The target was the ribonuclease VapC from Clostridiales Family XVII. Incertae Sedis, or possibly one domain of it.

Target sequence: MAETVHVDANVILRLLLGEPEPQARAAEALFARAARGEFRIRIHPAVLAEVVYVLTSPRVAGLPRRRVTDALRALLTLDGVEVPDLEPTLAALRRFEETSLDWVDCLLLSYGPELPVYTFDEAVIRAGGRTP

Starting minibinder: SKEKLKLRIALISLVVEAAVLILQARQRGKGMEELREQLLELIRDINEYIEERGETATVEEDRAEVEKMAARLERLEEKMNQ

Modelled complex:
Amino acid sequence: MAETVHVDANVILRLLLGEPEPQARAAEALFARAARGEFRIRIHPAVLAEVVYVLTSPRVAGLPRRRVTDALRALLTLDGVEVPDLEPTLAALRRFEETSLDWVDCLLLSYGPELPVYTFDEAVIRAGGRTP
Amino acid sequence: SKEKLKLRIALISLVVEAAVLILQARQRGKGMEELREQLLELIRDINEYIEERGETATVEEDRAEVEKMAARLERLEEKMNQ
């Protein structure tokens, strides 16, 4: 049986940003091993949130939301890569690129009306959330 | 300047796009090794430009670099999809 492993946010960031080159190459090789079936890589929601935050931060990369979501959609659909709730996560990527909501809010809202979101944030309430 | 920042973000965006293509090329397996190396070289060239010229290059130099690197990436992407 192939094991399942975690990666931290820096593994993903080195992969996507390409520097430092030795770490970027090691990250790419790790994902290639997962694609060959040596193990599965599970991306924890907290790790994904950190990657989104760092890539959109003006202090680091400042990337437009669409660039970030395009990259993450490609990453999450690679052979050997998994996330706990793929369909809500993919829906959250669409919501994130189409709105100004924070990533975690996009994720919570994307589980659908059967899992309501309670919040004090008016923008999230307007998007379907509920006031406590 | 505002235009300098936009061009720097464009360069970083090309790096991210190239990295995704490397992952896709690795999943295809054999026949993609040359393409993968060319994508890695592109990433290296962009990151070196940012490191060495990012603070001192003119807007015109940055724009030319973005255009050059985008064209390289487009050609590599076309090769991947043939």

All structures and effects described here came from computation, and none was measured in an experiment.

We began with L23->M and Q27->R in the binder's first helix, and together they were predicted to weaken binding greatly. L23 had rested against the target's L15 and L78, while Q27 lay along A35, L78 and D79 and hydrogen-bonded to the D79 backbone. The variant could not be placed reliably on the target, so neither edit could be singled out. The starting design remained our template, the best design so far.

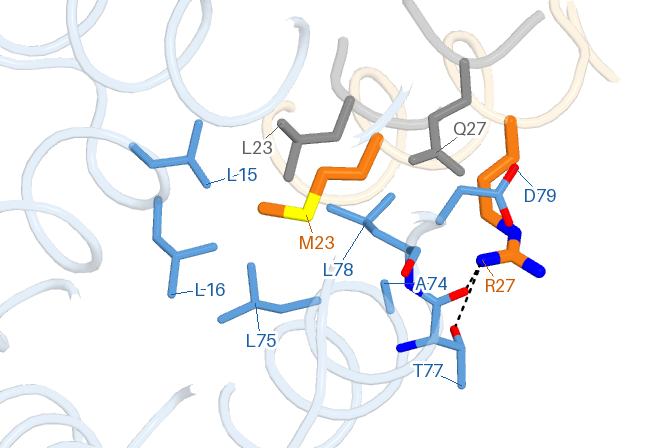
L23->M and Q27->R near the target's L15, L78 and D79, with old side chains in gray, new ones in orange and target residues in blue. The close-ups each come from a single predicted structure, whose polar contacts are dashed; the text follows the consensus of the predictions, so the two can differ.

The L40->R variant, edited in the second helix, showed greatly improved predicted binding. Leucine had only grazed the target's R25. Arginine lay against R25, despite their like charges, and formed a salt bridge with the target's E28, which the binder's R36 gave up. A polar side chain able to reach E28 probably suited this charged patch better. This became the template.

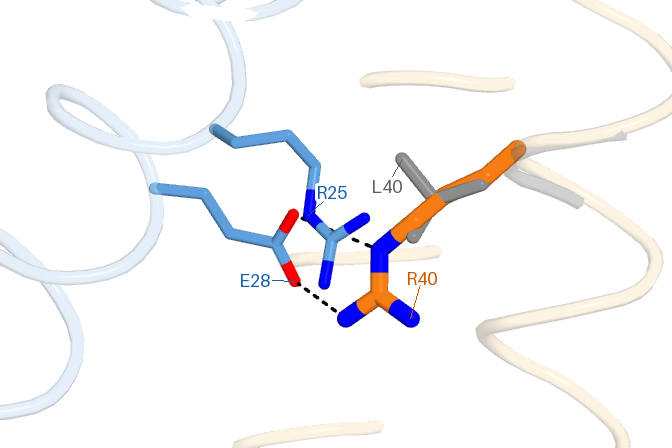
L40->R beside the target's R25 and E28.

Next came L5->R, near the start of the first helix, and the result was a tighter predicted binder than the template. Neither side chain made a lasting contact with the target in this comparison, so the contacts left the gain unexplained. The edit was carried forward.

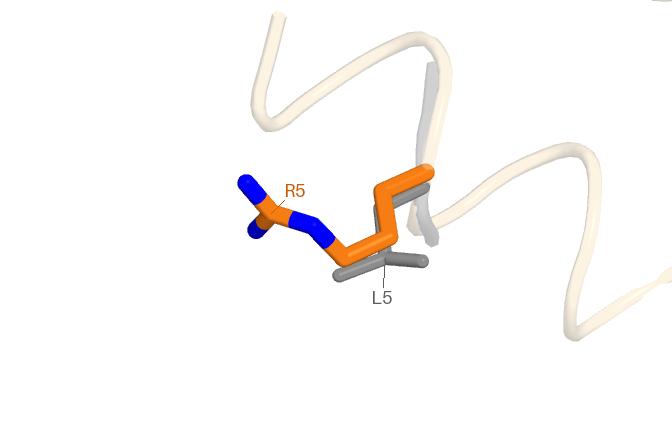
L5->R, with no target residue close enough to draw.

In our screen, S13->A was predicted to leave binding about the same. Serine and alanine both touched the target's R67, suggesting that the hydroxyl added little. The template kept its serine.

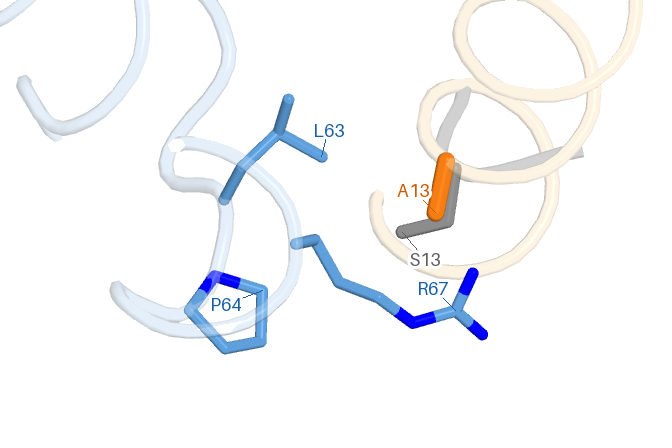
S13->A near the target's L63, P64 and R67.

The variant combining A19->L and R44->D showed sharply reduced predicted binding. In the first helix, leucine added the target's L15 to alanine's contact with L16, while the binder's I22 lost touch with the target's E28. In the second, aspartate replaced a salt bridge to the target's E21 with a pairing of negative charges. Crowding, repulsion or both could have been responsible, and neither edit was kept.

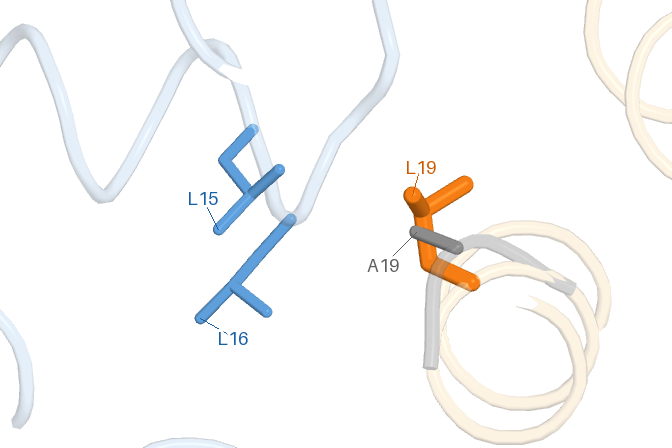
A19->L beside the target's L15 and L16.

With E55->K, in the second helix, the binder was expected to hold about as tightly as the template. Neither residue engaged the target consistently, which may be why reversing the charge mattered little. We kept the glutamate.

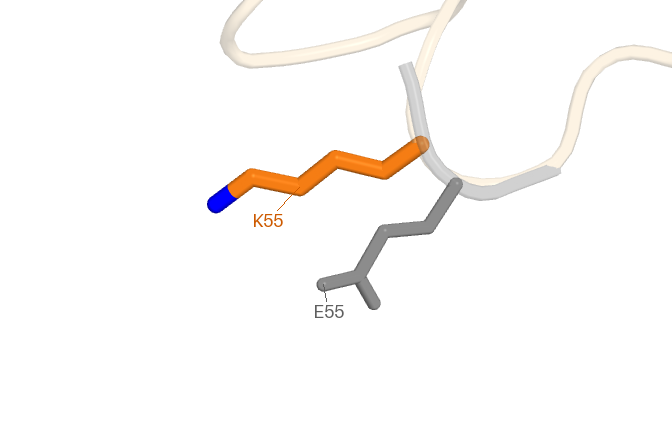
E55->K, with no target residue near enough to show.

S13->A together with R26->I was predicted to strengthen binding. Alanine again touched the target's R67. Arginine 26 had formed a salt bridge with the target's E28 but also sat near the target's positive R36; isoleucine instead nestled against A32 and L78. The binder's L23 shifted from L15 and L78 to A74 and L75, and the binder's own R36 regained its bridge to E28.

Since S13->A alone had been neutral on this template, the gain most likely came from R26->I, which offered a hydrophobic side chain to a hydrophobic patch. Both edits entered the template.

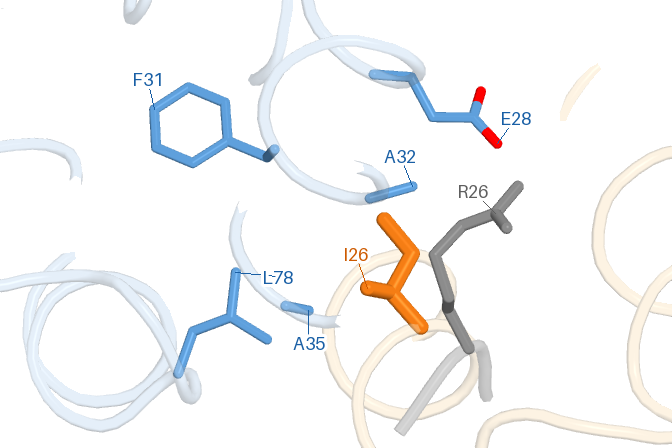
R26->I among the target's E28, F31, A32, A35 and L78.

The V20->W variant showed essentially unchanged predicted binding. Valine, in the first helix, touched the target's A71, and tryptophan reached D70 as well. There was apparently room for the ring but little reward for it, so valine stayed.

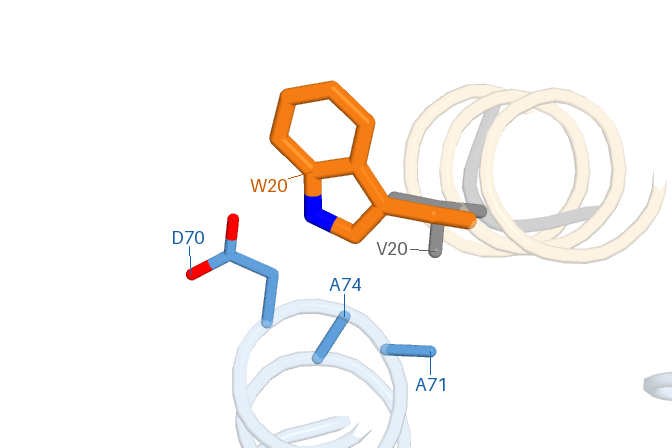
V20->W near the target's D70, A71 and A74.

We then evaluated Y49->W, which gave a predicted binder about as tight as the template. This second-helix position had no persistent contact with the target with either aromatic ring, and the edit was set aside.

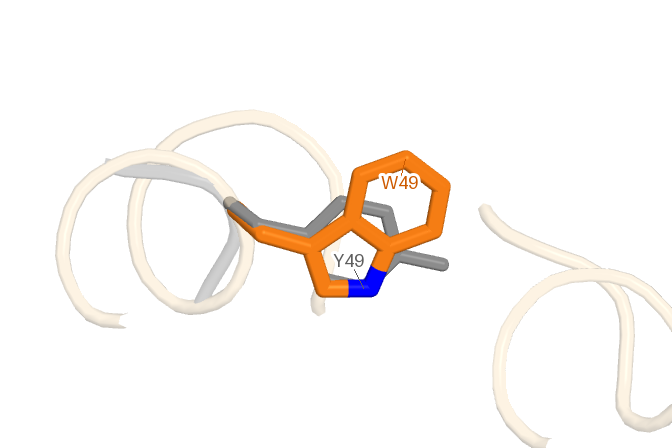
Y49->W, with no target residue within drawing range.

R44->N was predicted to make little difference to binding. Asparagine traded the salt bridge with the target's E21 for a hydrogen bond to the same residue. Elsewhere, the binder's N47 gained a hydrogen bond to the target's G18 backbone, and its I9 lost contact with G62 and L63. A neutral donor seemed an adequate partner for E21, though the template retained arginine.

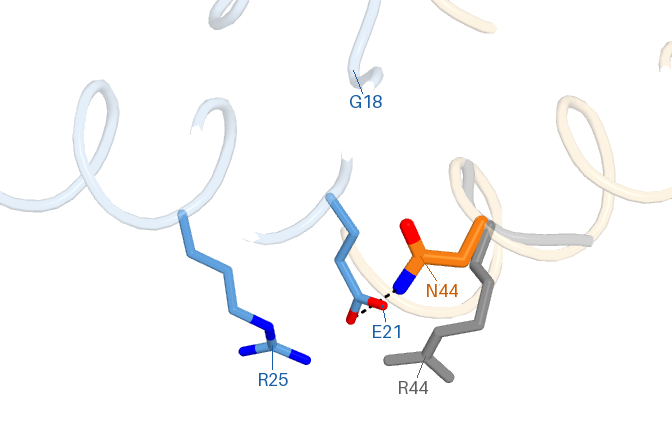
R44->N near the target's G18, E21 and R25.

The I12->V variant bound much like the template in the predictions. Isoleucine, in the first helix, touched A61 and L63 in a target loop, whereas the shorter valine reached only L63. The A61 contact thus looked dispensable, but the edit was not adopted.

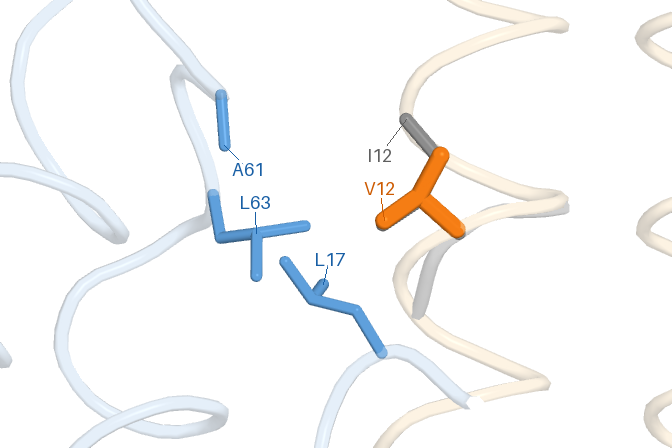
I12->V near the target's L17, A61 and L63.

For I43->F, in the second helix, the result was a looser predicted binder. Both side chains sat against the target's G18, so the ring found no new partner. The neighboring binder residue R44 also lay less closely against the target's E21, although the binder's R36 drew closer to E28. The ring may have been too bulky for a spot against the loop backbone. Isoleucine stayed.

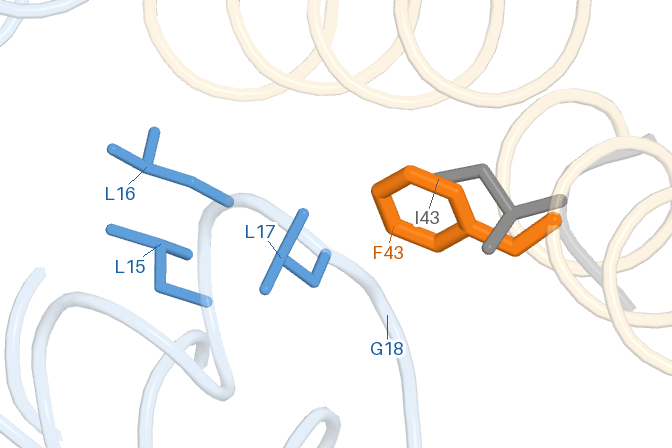
I43->F beside the target's L15, L16, L17 and G18.

In the screen, R36->S with R40->N was predicted to leave binding roughly where it was. Both binder arginines had formed salt bridges with the target's E28. Serine hardly reached it, but asparagine hydrogen-bonded to it and still leaned on the target's R25, while the binder's N47 gained a bond to the G18 backbone. This suggested that polar contact with E28, more than positive charge itself, lay behind the earlier gain at position 40. The template was unchanged.

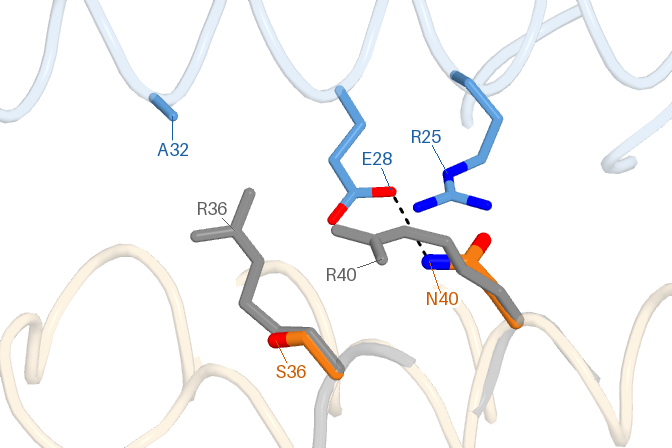
R36->S and R40->N near the target's R25, E28 and A32.

The A13->I variant showed no clear change in predicted binding. Isoleucine kept the contact with the target's R67 and added P64, but the binder's I9 came away from G62 and L63. Gain and loss may have canceled, and alanine remained.

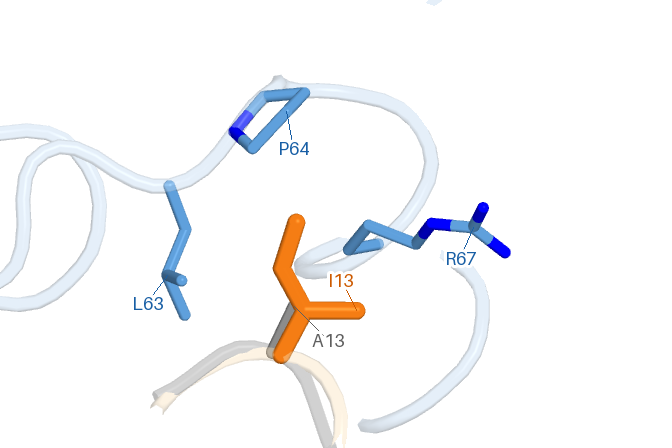
A13->I near the target's L63, P64 and R67.

Then came I26->E, which made a looser predicted binder than the template. Glutamate still touched the target's A32 and formed a salt bridge with the target's R36, but it lost L78 and sat close to the negative E28. The binder's L23 swung back to L15 and L78, and its Q27 lost a hydrogen bond to D79. With opposite target charges flanking this site, either charge on the binder met a like one, which plausibly favored the isoleucine we kept.

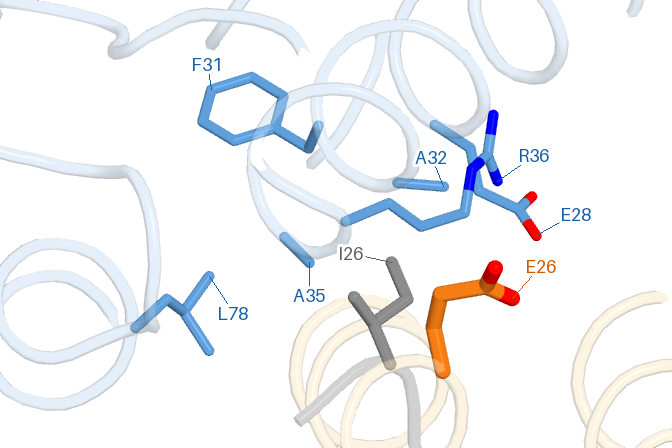
I26->E among the target's E28, A32, R36 and L78.

I9->V, in the first helix, was predicted to have little effect on binding. Valine gave up isoleucine's contact with the target's G62 but held on to L63, which appeared sufficient. The template stood.

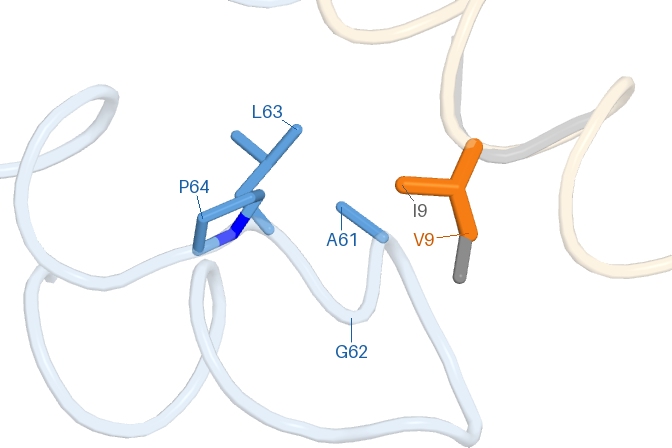
I9->V beside the target loop from A61 to P64.

The variant carrying I9->T and I22->V showed about the same predicted binding as the template. Threonine, like valine before it, touched the target's L63 but not G62, and the shortened side chain at 22 still met the target's E28. Both positions seemed to tolerate trimming, and neither edit went forward.

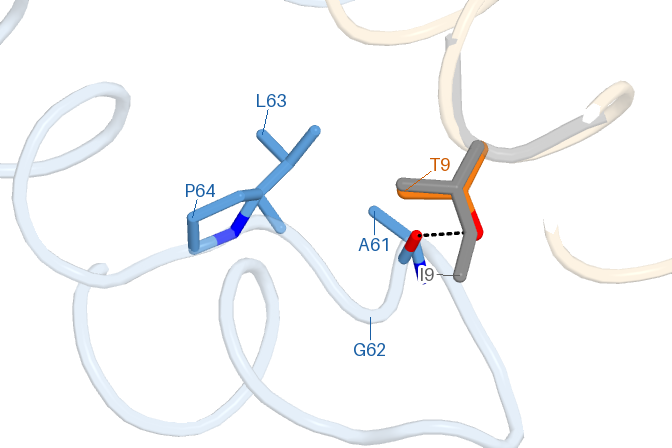
I9->T beside the target's A61, G62, L63 and P64.

When we evaluated A19->Y, the binder was expected to hold more loosely than the template. Alanine touched only the target's L16, and tyrosine spread to L15 and G18 too. However, the binder's I43 lost G18, and its E37 lost a salt bridge with the target's R25. The ring probably displaced the second helix, in keeping with the possible crowding by leucine here. We retained alanine.

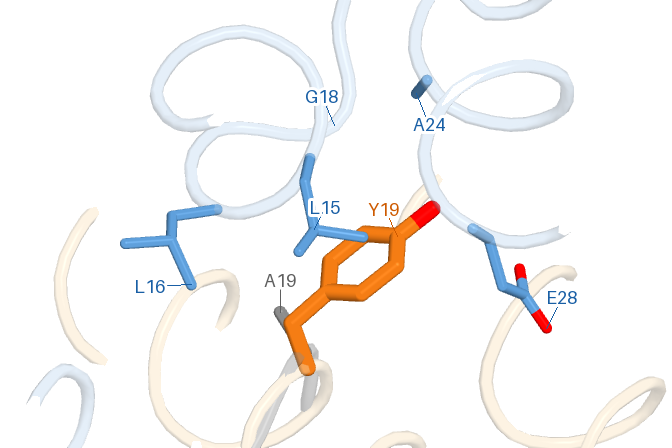
A19->Y near the target's L15, L16 and G18.

E51->R, in the second helix, was predicted to leave binding largely unaltered. Glutamate had no stable target contact, and arginine merely brushed the target's E19. The binder's N47 lost contact with E19 while its L23 picked up L15. No salt bridge formed to reward the new charge, and the edit was dropped.

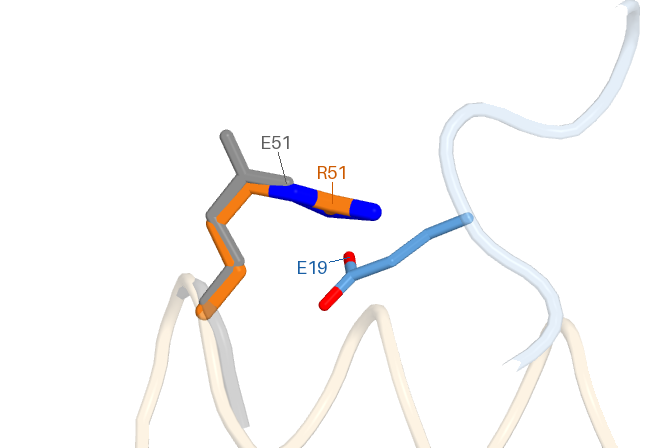
E51->R near the target's E19.

The best design overall therefore carried L5->R, S13->A, R26->I and L40->R, and it was predicted to bind far better than the starting design. Its interface was modelled with confidence. In that model the binder's R5 hydrogen-bonded to the backbone of the target's P58, a possible but tentative explanation for its benefit.

Final sequence: SKEKRKLRIALIALVVEAAVLILQAIQRGKGMEELREQLRELIRDINEYIEERGETATVEEDRAEVEKMAARLERLEEKMNQ

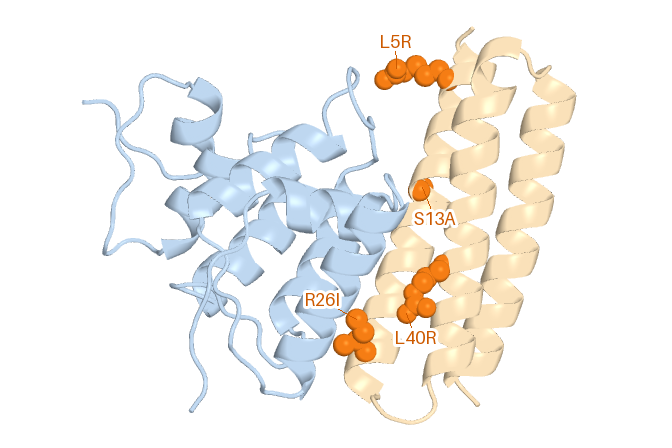
The whole final complex, with the target in pale blue, the binder in pale orange and side chains that differ from the start as orange spheres.

For this target, the predictions favored a largely hydrophobic face on the binder's first helix. Isoleucine at 26, against the target's A32 and L78, did better than either charge. L23 met the target's A74 and L75, and Q27 hydrogen-bonded to D79; these were best left alone, although they were only ever changed together. Binder positions 9, 12, 13, 20 and 22 accepted changes in size, arginine was preferred to leucine at 5, and the untested V15 and E17 met the target's L17 and R67, respectively.

On the second helix, the predictions favored polar partners for the target's acidic residues: arginine or asparagine at 40 for E28, and likewise at 44 for E21. The binder's E37 and N47 added links to the target's R25 and the L17 backbone. The things to avoid were bulk at binder position 19, where alanine did best, an aromatic ring at 43, charge at 26, and possibly an acid at 44 facing the target's E21.